Supplementary note: sequential mutation of an antibody Fv modelled against an IS402-like domain protein from Luteibacter

The target was an insertion element IS402-like domain-containing protein from Luteibacter, and the sequence used may be one domain of it. The binder was an antibody Fv, a paired VH and VL. Every structure was modelled, and every effect was inferred by comparing predicted interfaces; nothing was measured, so whether any of these designs binds is unknown. Residues were numbered sequentially along each chain.

Target sequence: MINDELWQQLAESLPGVPWGRKLHGKRDRAVFEVMAYLAVNGGHWFDVAPGGAGPSGLLCWRRYLAWREAGAWPELWRTLHAGLLAMGHGVAPRVPGHAVADMAPASFWASQRRSDAVAEAAG

Starting design: VH: QVQLQQPGTDLVKPGASVKLSCKASGYIDTFNFFHWVKQRPGQGLEWIGNILAAFGEVNQNEKFKNKATLTVDKSSSTAYMHLSSLTSEDSAVYYCAIRLNGVDYWGQGTTLTVSS VL: DIVMTQSQKFMSTSVGDRVSVTCKASQNINRLLAWYQQKPGQSPKALIYSASNRASGVPDRFTGSGSGTDFTLTISDVQSEDLTEYFCEQLYNSIPTFGGGTKLEIK

Predicted structure:
């Protein structure tokens, strides 16, 4: 799901070394693959098993927290979401505890509900 | 709508210790970081560190590692900052803050005065 | 540490003017810069995150620009409540650092 163009756009918004920890971007593209999967299909961060070919859900969750705290996440989300839409993927429903409920901001969910209400009223 | 409650003032003597509190209310979960920021006139703002409520994990500016100790009581959604061996250099306003995806919530700050 | 420099400590302006506050980073910080407003006796208020994105509830007259090392907060049509202090903050490095502040004063 994360092609070269989308990855390049995402990378432009990434922080360097959050909180003095040595966090390296070696696997950040793979982290976005996991995030894209969870955004499209739903599921909890911790449903992504450790020890596979990609990063664990725990690692991805900690990356999300670090990027959120650096102020980078709103732009990262917009970029990721736009890329997913361009490839024909929708975002999974908001379910408490699912990763997408964390990743998409409250304003995203509010706009989705407002769009639904306008369409329903017009109907 | 998160609100952060801090005591308004604290007056302490040099050499003493103080424990500053930051109580969060409203829509909060244990995956929020409490940030602490120091503000002295003429020195601007300094980030002290943060603590993740869920696990008590601390990230801290090395400048403050021997001055400040960060803790959290997640059952009461209250973060604490313990300042030790106080000097006049520690007289400042201390803010706590929570950042949620482009929305910042700041306490009103605690004005700490260290005076003989 | 990344040093954030706001070269103008004070700037004079008038209501209705367009004013630009600058902030320079000692190294590339990509777009990981925030702007804050602080009124006397109040806590900081976030205005801009990631260089150019307005925080929720911030009026359109506030715009942020720049990337790399040079950043600008522009206030168009300055209002009387805007005559206060502004800080930048870098969030690229895990030790966030702030600029020294710029106070906007009435001309």
């Amino acid at each position: 799901m994360i092609n070269d163009e989308l990855w390049q756009q995402l990378a432009e918004s990434l922080p360097g070394v959050p909180w003095g920890r040595k966090l390296h971007g070696k696997r950040d593209r793979a982290v976005f693959e996991v995030m894209a999967y969870l955004a499209v299909n739903g599921g909890h961060w911790f449903d992504v098993a450790p020890g596979g070919a990609g990063p664990s859900g725990l690692l991805c969750w900690r990356r999300y927290l670090a990027w959120r705290e650096a102020g980078a996440w709103p732009e990262l989300w917009r970029t990721l979401h736009a890329g997913l839409l361009a490839m024909g993927h929708g975002v999974a429903p908001r379910v408490p505890g699912h990763a997408v409920a964390d990743m998409a901001p409250a304003s995203f969910w509010a706009s989705q509900r407002r769009s639904d209400a306008v369409a329903e009223a017009a109907g | 709508q998160v609100q952060l409650q801090q005591p308004g003032t604290d007056l302490v003597k040099p050499g003493a210790s103080v424990k500053l509190s930051c109580k969060a209310s409203g829509y909060i979960d244990t995956f929020n970081f409490f940030h602490w920021v120091k503000q002295r006139p003429g020195q601007g703002l300094e980030w002290i560190g943060n603590i993740l409520a869920a696990f008590g994990e601390v990230n801290q500016n090395e400048k403050f590692k021997n001055k400040a100790t960060l803790t959290v009581d997640k059952s009461s959604s209250t973060a604490y900052m313990h300042l030790s061996s106080l000097t006049s250099e520690d007289s400042a306003v201390y803010y706590c803050a929570i950042r949620l995806n482009g929305v910042d919530y700041w306490g009103q700050g605690t004005t700490l005065t260290v005076s003989s | 540490d990344i040093v954030m420099t706001q070269s103008q400590k004070f700037m004079s302006t008038s209501v209705g003017d367009r004013v630009s506050v600058t902030c320079k980073a000692s190294q590339n910080i990509n777009r990981l810069l925030a702007w804050y407003q602080q009124k006397p006796g109040q806590s900081p208020k976030a205005l801009i995150y990631s260089a150019s994105n307005r925080a929720s509830g911030v009026p359109d007259r506030f715009t942020g620009s720049g990337s790399g090392t040079d950043f600008t907060l522009t206030i168009s049509d300055v209002q009387s409540e805007d005559l206060t202090e502004y800080f930048c903050e870098q969030l690229y490095n895990s030790i966030p650092t702030f600029g020294g502040g710029t106070k906007l004063e009435i001309k």

In the starting model, both chains contacted a target surface built from helices and the loops beside them. On the VH side, Phe31 and Phe55 packed on target Trp61, and Phe33 packed on target Leu65 and Glu69. VH His35 hydrogen-bonded to target Glu69, VH Arg99 bonded to the backbone of that same residue, and VH Glu57 formed a salt bridge with target Arg62. On the VL side, Leu32 packed on target Leu14, Pro15 and Ala72, while Leu91 packed on target Ala70. VL Tyr92 lay against target Pro15 and Gly16 and shared a backbone-to-backbone hydrogen bond with Gly16. VL Ser50 bonded to the backbone of target Gly71. This starting design served as the first reference. Each later design carried its mutations on the reference of the moment, which was replaced only when a design was predicted to be better.

The first design combined VH phenylalanine 31 to glycine (CDR-H1), VH glutamate 57 to aspartate (CDR-H2) and VL asparagine 93 to serine (CDR-L3). It was predicted to bind better and became the reference. Gly31 gave up the packing on target Trp61 but kept its backbone hydrogen bond to target Arg68, and Asp57 kept the salt bridge with target Arg62. VL residue 93 had little contact before and none after. The pose shifted: VH Leu52 now packed on target Leu65 and VL Asn30 bonded to the backbone of target Glu12, while VH Arg99 lost its bond to target Glu69. These mixed changes do not clearly explain the gain.

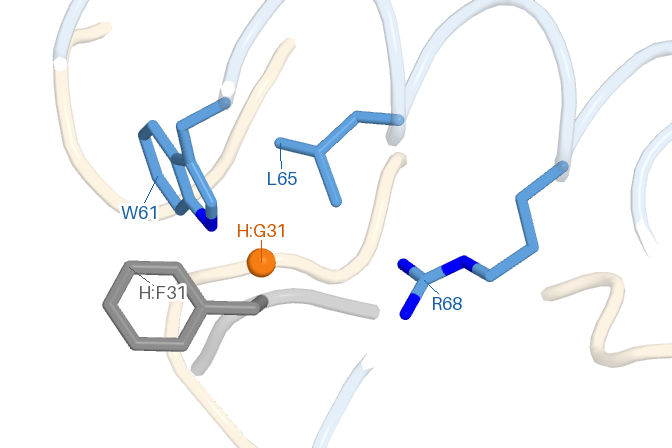
VH phenylalanine 31 to glycine, with the old side chain in gray, the new residue in orange and target Trp61, Leu65 and Arg68 in blue. Only one of the repeated predictions is pictured each time, with dashes for its possible hydrogen bonds; the description keeps to bonds found in a majority of the models.

The second design carried VH threonine 30 to aspartate (CDR-H1) and VL leucine 91 to arginine (CDR-L3). The modelled interface improved, and this design became the reference. VH residue 30 stayed at the margin of target Trp61, and Arg91 still packed on target Ala70. Elsewhere, VH Arg99 regained its bond to the backbone of target Glu69 and also packed on that residue, as did VH His35. A positive charge at VL 91 may suit a surface containing acidic Glu69, although the two mutations were not separated.

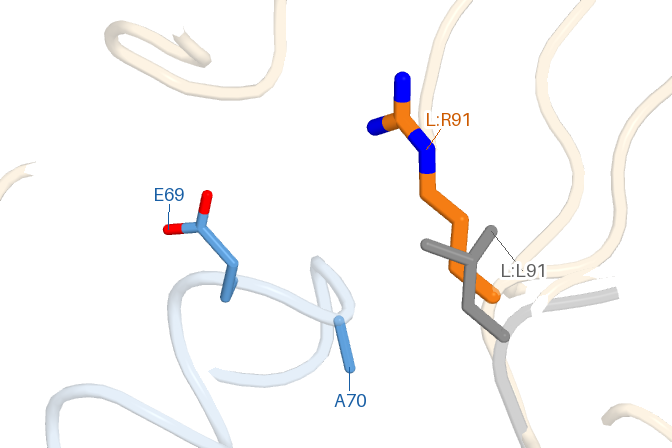
VL leucine 91 to arginine, shown with target Glu69 and Ala70.

The next design paired VH arginine 99 to histidine (CDR-H3) with VL serine 50 to asparagine (CDR-L2). Its predicted effect was strongly negative, so the reference stood. His99 only grazed target Glu69, losing both the bond to its backbone and the packing, and Asn50 lost the bond to the backbone of target Gly71. Two polar anchors went together, which probably accounts for the decline without assigning it to either mutation.

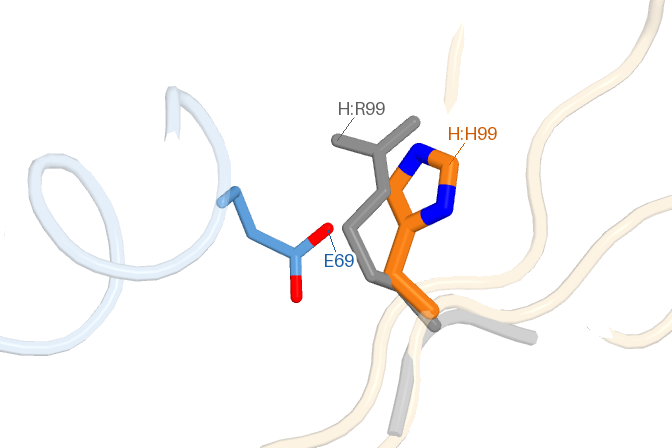
VH arginine 99 to histidine, shown with target Glu69.

VL serine 50 to methionine (CDR-L2) and VL tyrosine 92 to histidine (CDR-L3) were then combined. The design was predicted to bind far worse and was not carried forward. Met50 exchanged the bond to target Gly71 for packing on Gly71 and Ala72. His92 still touched target Pro15 and Gly16, bonding to the Gly16 backbone through its side chain instead of its own backbone. The pose moved, and VH Arg99 lost its bond to target Glu69. New salt bridges to target Arg68 and Glu75 evidently did not compensate.

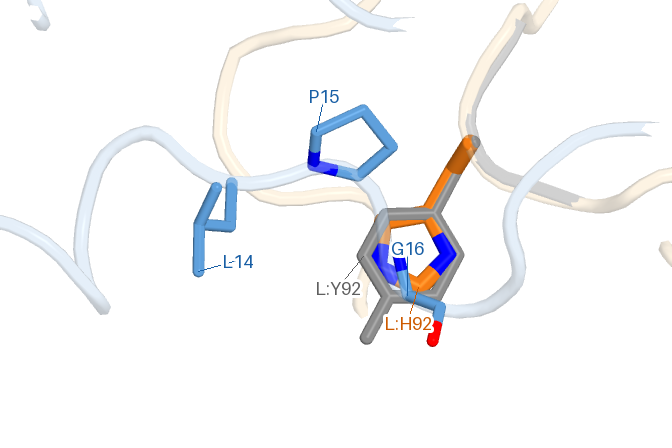
VL tyrosine 92 to histidine, with the old binder laid onto the new pose beside target Leu14, Pro15 and Gly16.

Another design held VL leucine 32 to isoleucine (CDR-L1) and VL arginine 91 to glutamine (CDR-L3). It was computed to be highly unfavorable, and the reference was kept. In the reference, Leu32 packed on target Pro15, Gly71 and Ala72, and Arg91 on target Ala70. The altered binder could not be placed reliably on the target, so its new contacts cannot be read. Glutamine removed the positive charge at 91, a possible contributor, but the change at 32 is equally open to suspicion.

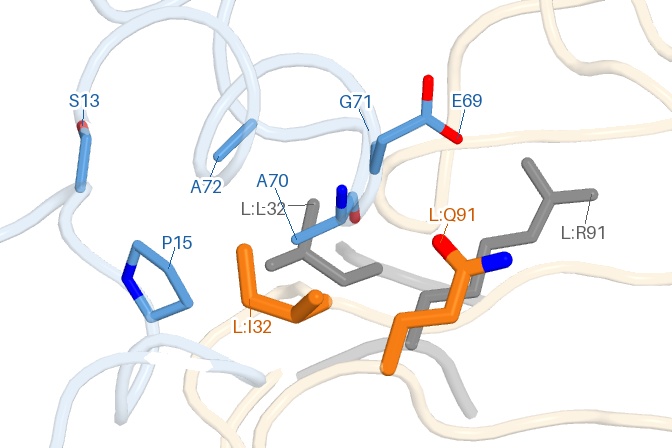
VL leucine 32 to isoleucine and VL arginine 91 to glutamine, shown with target Ser13, Pro15, Glu69, Ala70, Gly71 and Ala72.

VH glycine 31 to asparagine (CDR-H1) was tested together with VL arginine 91 to glutamate (CDR-L3). The modelled interface deteriorated sharply, leaving the reference in place. Gly31 had offered a backbone bond to target Arg68, and Arg91 had packed on target Ala70; neither contact could be assessed afterwards, because the predicted placement was unreliable. Glutamate reversed the charge at 91, probably a poor match near target Glu69, though the asparagine may also have contributed.

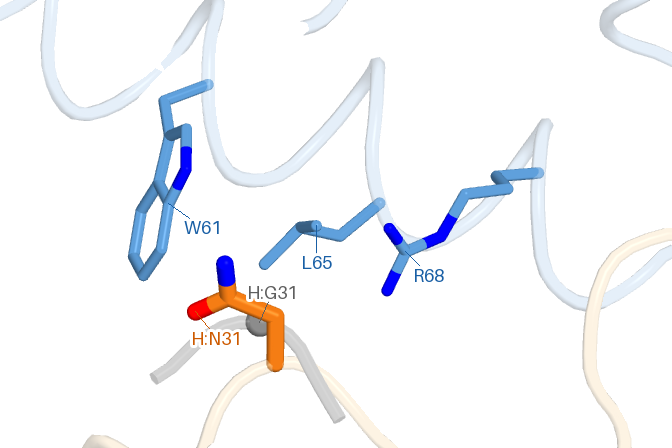
VH glycine 31 to asparagine, shown with target Trp61, Leu65 and Arg68.

The following design joined VH aspartate 57 to tyrosine (CDR-H2) and VH arginine 99 to methionine (CDR-H3). It was predicted to bind much worse, and the reference did not change. Tyr57 packed on target Arg62 but, being uncharged, could not keep the salt bridge. Met99 lost the bond to the backbone of target Glu69 and nearly all contact with that residue. The loss of both polar contacts is a likely cause, with the shares unknown.

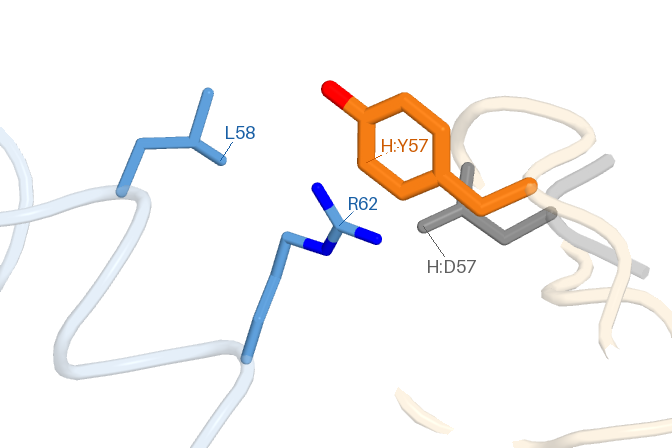
VH aspartate 57 to tyrosine, shown with target Leu58 and Arg62.

VH aspartate 30 to isoleucine, VH asparagine 32 to serine (both CDR-H1) and VL arginine 91 to glutamine (CDR-L3) came next. The predicted effect was again strongly negative, and the design was set aside. Ile30 gained packing on target Trp61, Ser32 stayed at the edge of target Arg68, and Gln91 still packed on target Ala70. VH His35 and Arg99, however, no longer packed on target Glu69. Loss of positive charge at VL 91 may have mattered, but the contacts do not settle which mutation was responsible.

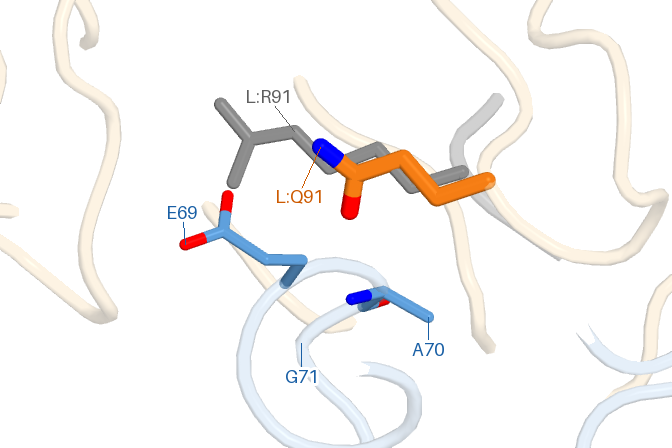
VL arginine 91 to glutamine, shown with target Glu69, Ala70 and Gly71.

VH aspartate 57 to leucine (CDR-H2) and VH arginine 99 to lysine (CDR-H3) formed another pair. This design was computed to be far less favorable than the reference, which remained. Leu57 packed on target Arg62 without a salt bridge. Lys99 kept the positive charge yet lost the bond to the backbone of target Glu69, which suggests that charge alone does not replace arginine there. The mutation at 57 still shares the blame.

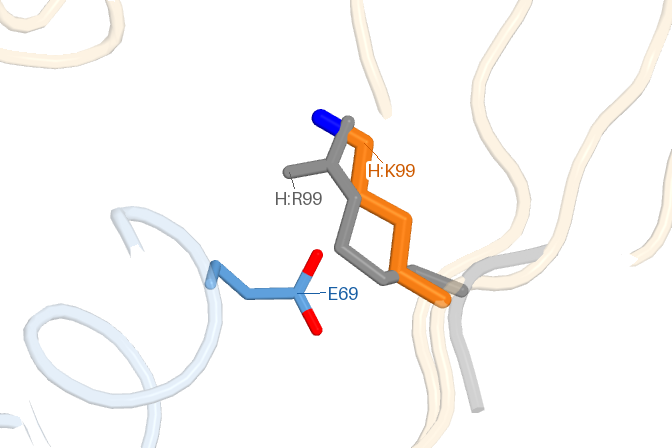
VH arginine 99 to lysine, shown with target Glu69.

One design united VH glycine 31 to aspartate (CDR-H1), VH aspartate 57 to serine (CDR-H2) and VL tyrosine 92 to tryptophan (CDR-L3). It was predicted to be much worse and went no further. Asp31 kept the backbone bond to target Arg68 and added a salt bridge with it, plus packing on target Trp61. Ser57, by contrast, lost the salt bridge with target Arg62, and Trp92 packed on target Pro15 and Gly16 without the backbone bond to Gly16. The lost charge pair at 57 is a plausible cause, not an isolated one.

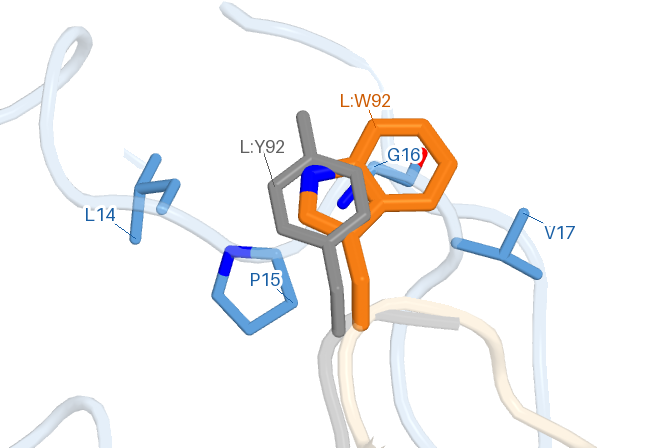
VL tyrosine 92 to tryptophan, shown with target Leu14, Pro15, Gly16 and Val17.

VH phenylalanine 33 to lysine (CDR-H1), VL asparagine 30 to leucine (CDR-L1) and VL serine 50 to asparagine (CDR-L2) were modelled together. The interface was predicted to deteriorate greatly, so the reference held. Lys33 kept contact with target Glu69 but not Leu65, Leu30 lost the bond to the backbone of target Glu12, and Asn50 lost the one to Gly71. The pose shifted, and VH Arg99 lost its bond to target Glu69. Replacing an aromatic ring with a charged chain probably suited greasy Leu65 poorly.

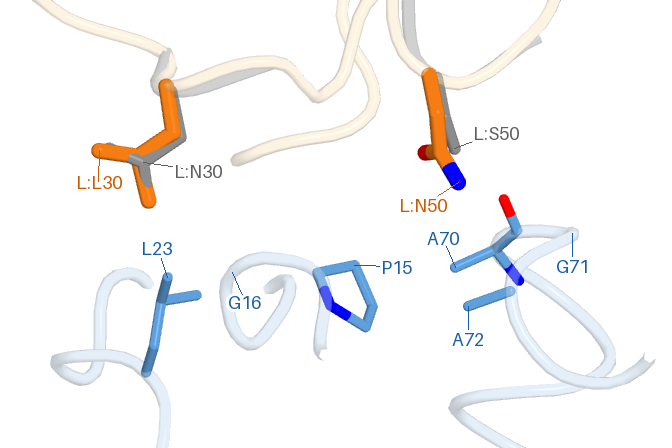
VL asparagine 30 to leucine and VL serine 50 to asparagine, with the old binder laid onto the new pose beside target Pro15, Gly16, Leu23, Ala70, Gly71 and Ala72.

VH glycine 31 to methionine (CDR-H1) and VL arginine 91 to valine (CDR-L3) made up the next design. It was computed to be very unfavorable, and the reference was retained. The model gave no trustworthy placement in which to follow the earlier contacts, Gly31 with target Arg68 and Arg91 with target Ala70. Valine is shorter than arginine and uncharged, which may have hurt, but a bulkier residue at VH 31 could have done so too.

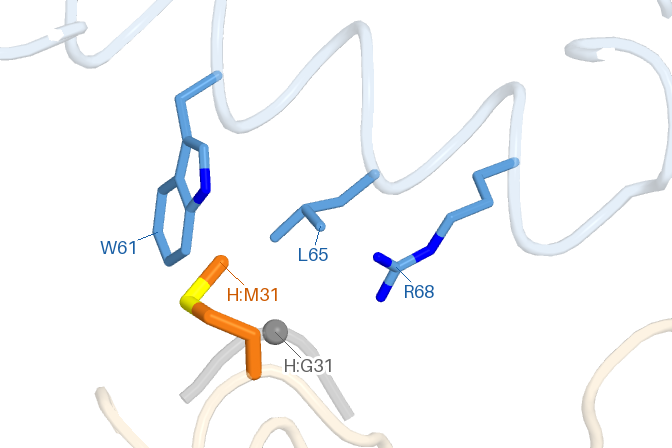
VH glycine 31 to methionine, with the variant laid onto the earlier design's pose beside target Trp61, Leu65 and Arg68.

VH asparagine 32 to glutamine and VH phenylalanine 33 to tyrosine, neighbours in CDR-H1, were changed together. The predicted effect was close to nil, and the reference was not replaced. Gln32 remained at the fringe of target Arg68, as Asn32 had been. Tyr33 still packed on target Leu65 and Glu69, presumably because it retained the aromatic ring.

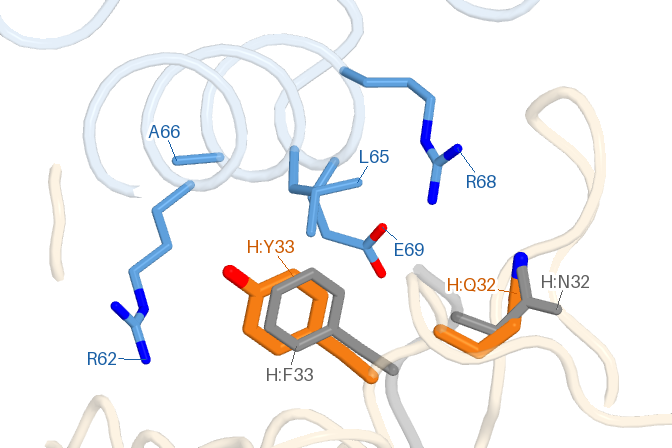
VH phenylalanine 33 to tyrosine and VH asparagine 32 to glutamine, shown with target Arg62, Leu65, Ala66, Arg68 and Glu69.

VL arginine 31 to serine (CDR-L1) and VL proline 96 to asparagine (CDR-L3) followed. The design was predicted to bind better and became the reference. Neither position held a stable target contact before or after. On the VH side, Phe55 now also packed on target Arg62, while Leu52 lost its packing on target Trp61. The contacts do not explain the improvement.

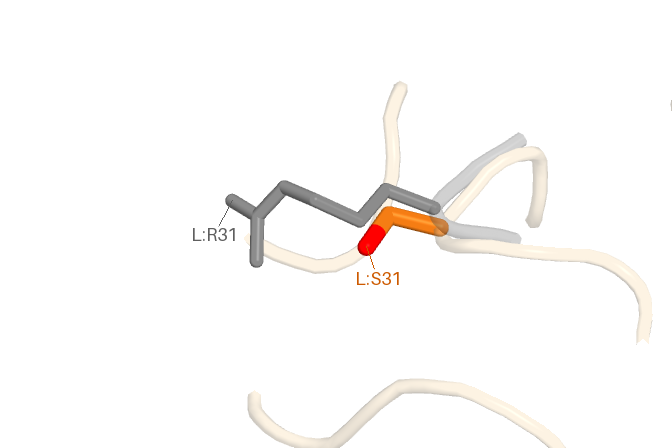
VL arginine 31 to serine, with no target residue close enough to be drawn.

VL asparagine 30 to leucine (CDR-L1) and VL tyrosine 92 to tryptophan (CDR-L3) were then combined. The modelled interface was essentially unchanged, and the reference stayed. Leu30 lost the bond to the backbone of target Glu12 but packed on target Ser13. Trp92 kept both its packing on target Pro15 and Gly16 and the backbone bond to Gly16, consistent with one large aromatic side chain standing in for another.

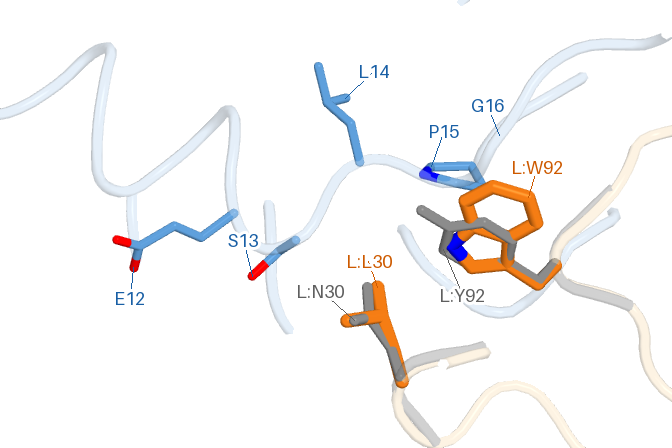
VL tyrosine 92 to tryptophan and VL asparagine 30 to leucine, shown with target Glu12, Ser13, Leu14, Pro15 and Gly16.

Another design brought together VL asparagine 30 to threonine (CDR-L1), VL serine 93 to proline and VL serine 94 to isoleucine (both CDR-L3). It was predicted to bind far worse, and the reference was unchanged. Thr30 lost the bond to target Glu12, Pro93 still skimmed target Val17, and Ile94 lost a slight contact with target Pro18. The pose shifted, and VL Tyr92 exchanged its backbone-to-backbone bond with target Gly16 for one made by its side chain. Proline's rigidity may have disturbed the loop, though the three mutations were not separated.

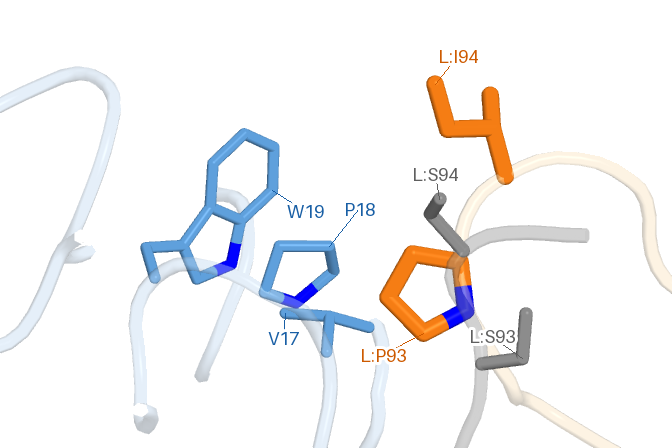
VL serine 93 to proline and VL serine 94 to isoleucine, shown with target Val17, Pro18 and Trp19.

The best design overall was therefore the one that introduced VL Ser31 and Asn96. It was predicted to be far better than the starting design, with a confidently modelled interface.

Best design: VH: QVQLQQPGTDLVKPGASVKLSCKASGYIDDGNFFHWVKQRPGQGLEWIGNILAAFGDVNQNEKFKNKATLTVDKSSSTAYMHLSSLTSEDSAVYYCAIRLNGVDYWGQGTTLTVSS VL: DIVMTQSQKFMSTSVGDRVSVTCKASQNINSLLAWYQQKPGQSPKALIYSASNRASGVPDRFTGSGSGTDFTLTISDVQSEDLTEYFCEQRYSSINTFGGGTKLEIK

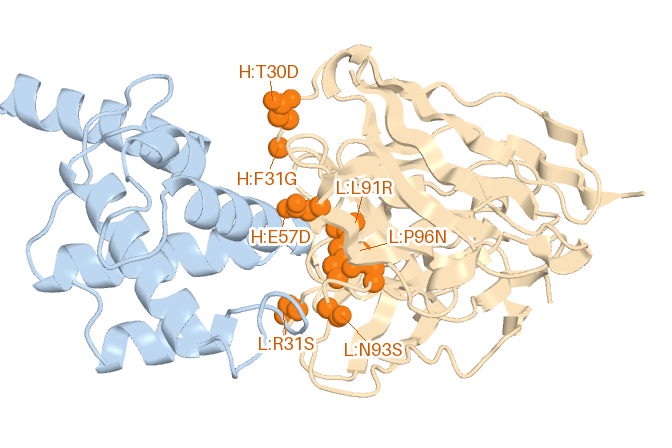
The whole final complex, with the target in pale blue, the binder in pale orange and the side chains that differ from the start as orange spheres.

For this target, the predictions favor a VH centred on Arg99, bonded to the backbone of target Glu69; histidine, methionine and lysine all accompanied large losses, though always beside another mutation. They favor a short acidic residue at VH 57 to pair with target Arg62, since tyrosine, leucine and serine each lost that salt bridge in poorly ranked designs. An aromatic residue at VH 33 suits target Leu65 and Glu69, and phenylalanine and tyrosine appeared interchangeable. Glycine at VH 31 was present in the best design, while asparagine, aspartate and methionine appeared only in failing combinations.

On the VL, arginine at 91 is favored against target Ala70 and near Glu69; glutamine, glutamate and valine all coincided with steep losses, never in isolation. A large aromatic at 92 suits target Pro15 and Gly16, with tryptophan tolerated in one pairing. Leucine at 32 fits the small, mostly nonpolar patch of target Pro15, Ala70, Gly71 and Ala72. Serine at 50 is the cautious choice, because asparagine and methionine appeared only in much poorer designs. Asparagine at 30 looks useful but replaceable, as leucine was neutral in one pair. The predictions advise against removing the charges at VH 57 and VL 91, or adding proline and isoleucine at VL 93 and 94, with the caveat that combined mutations leave individual effects uncertain.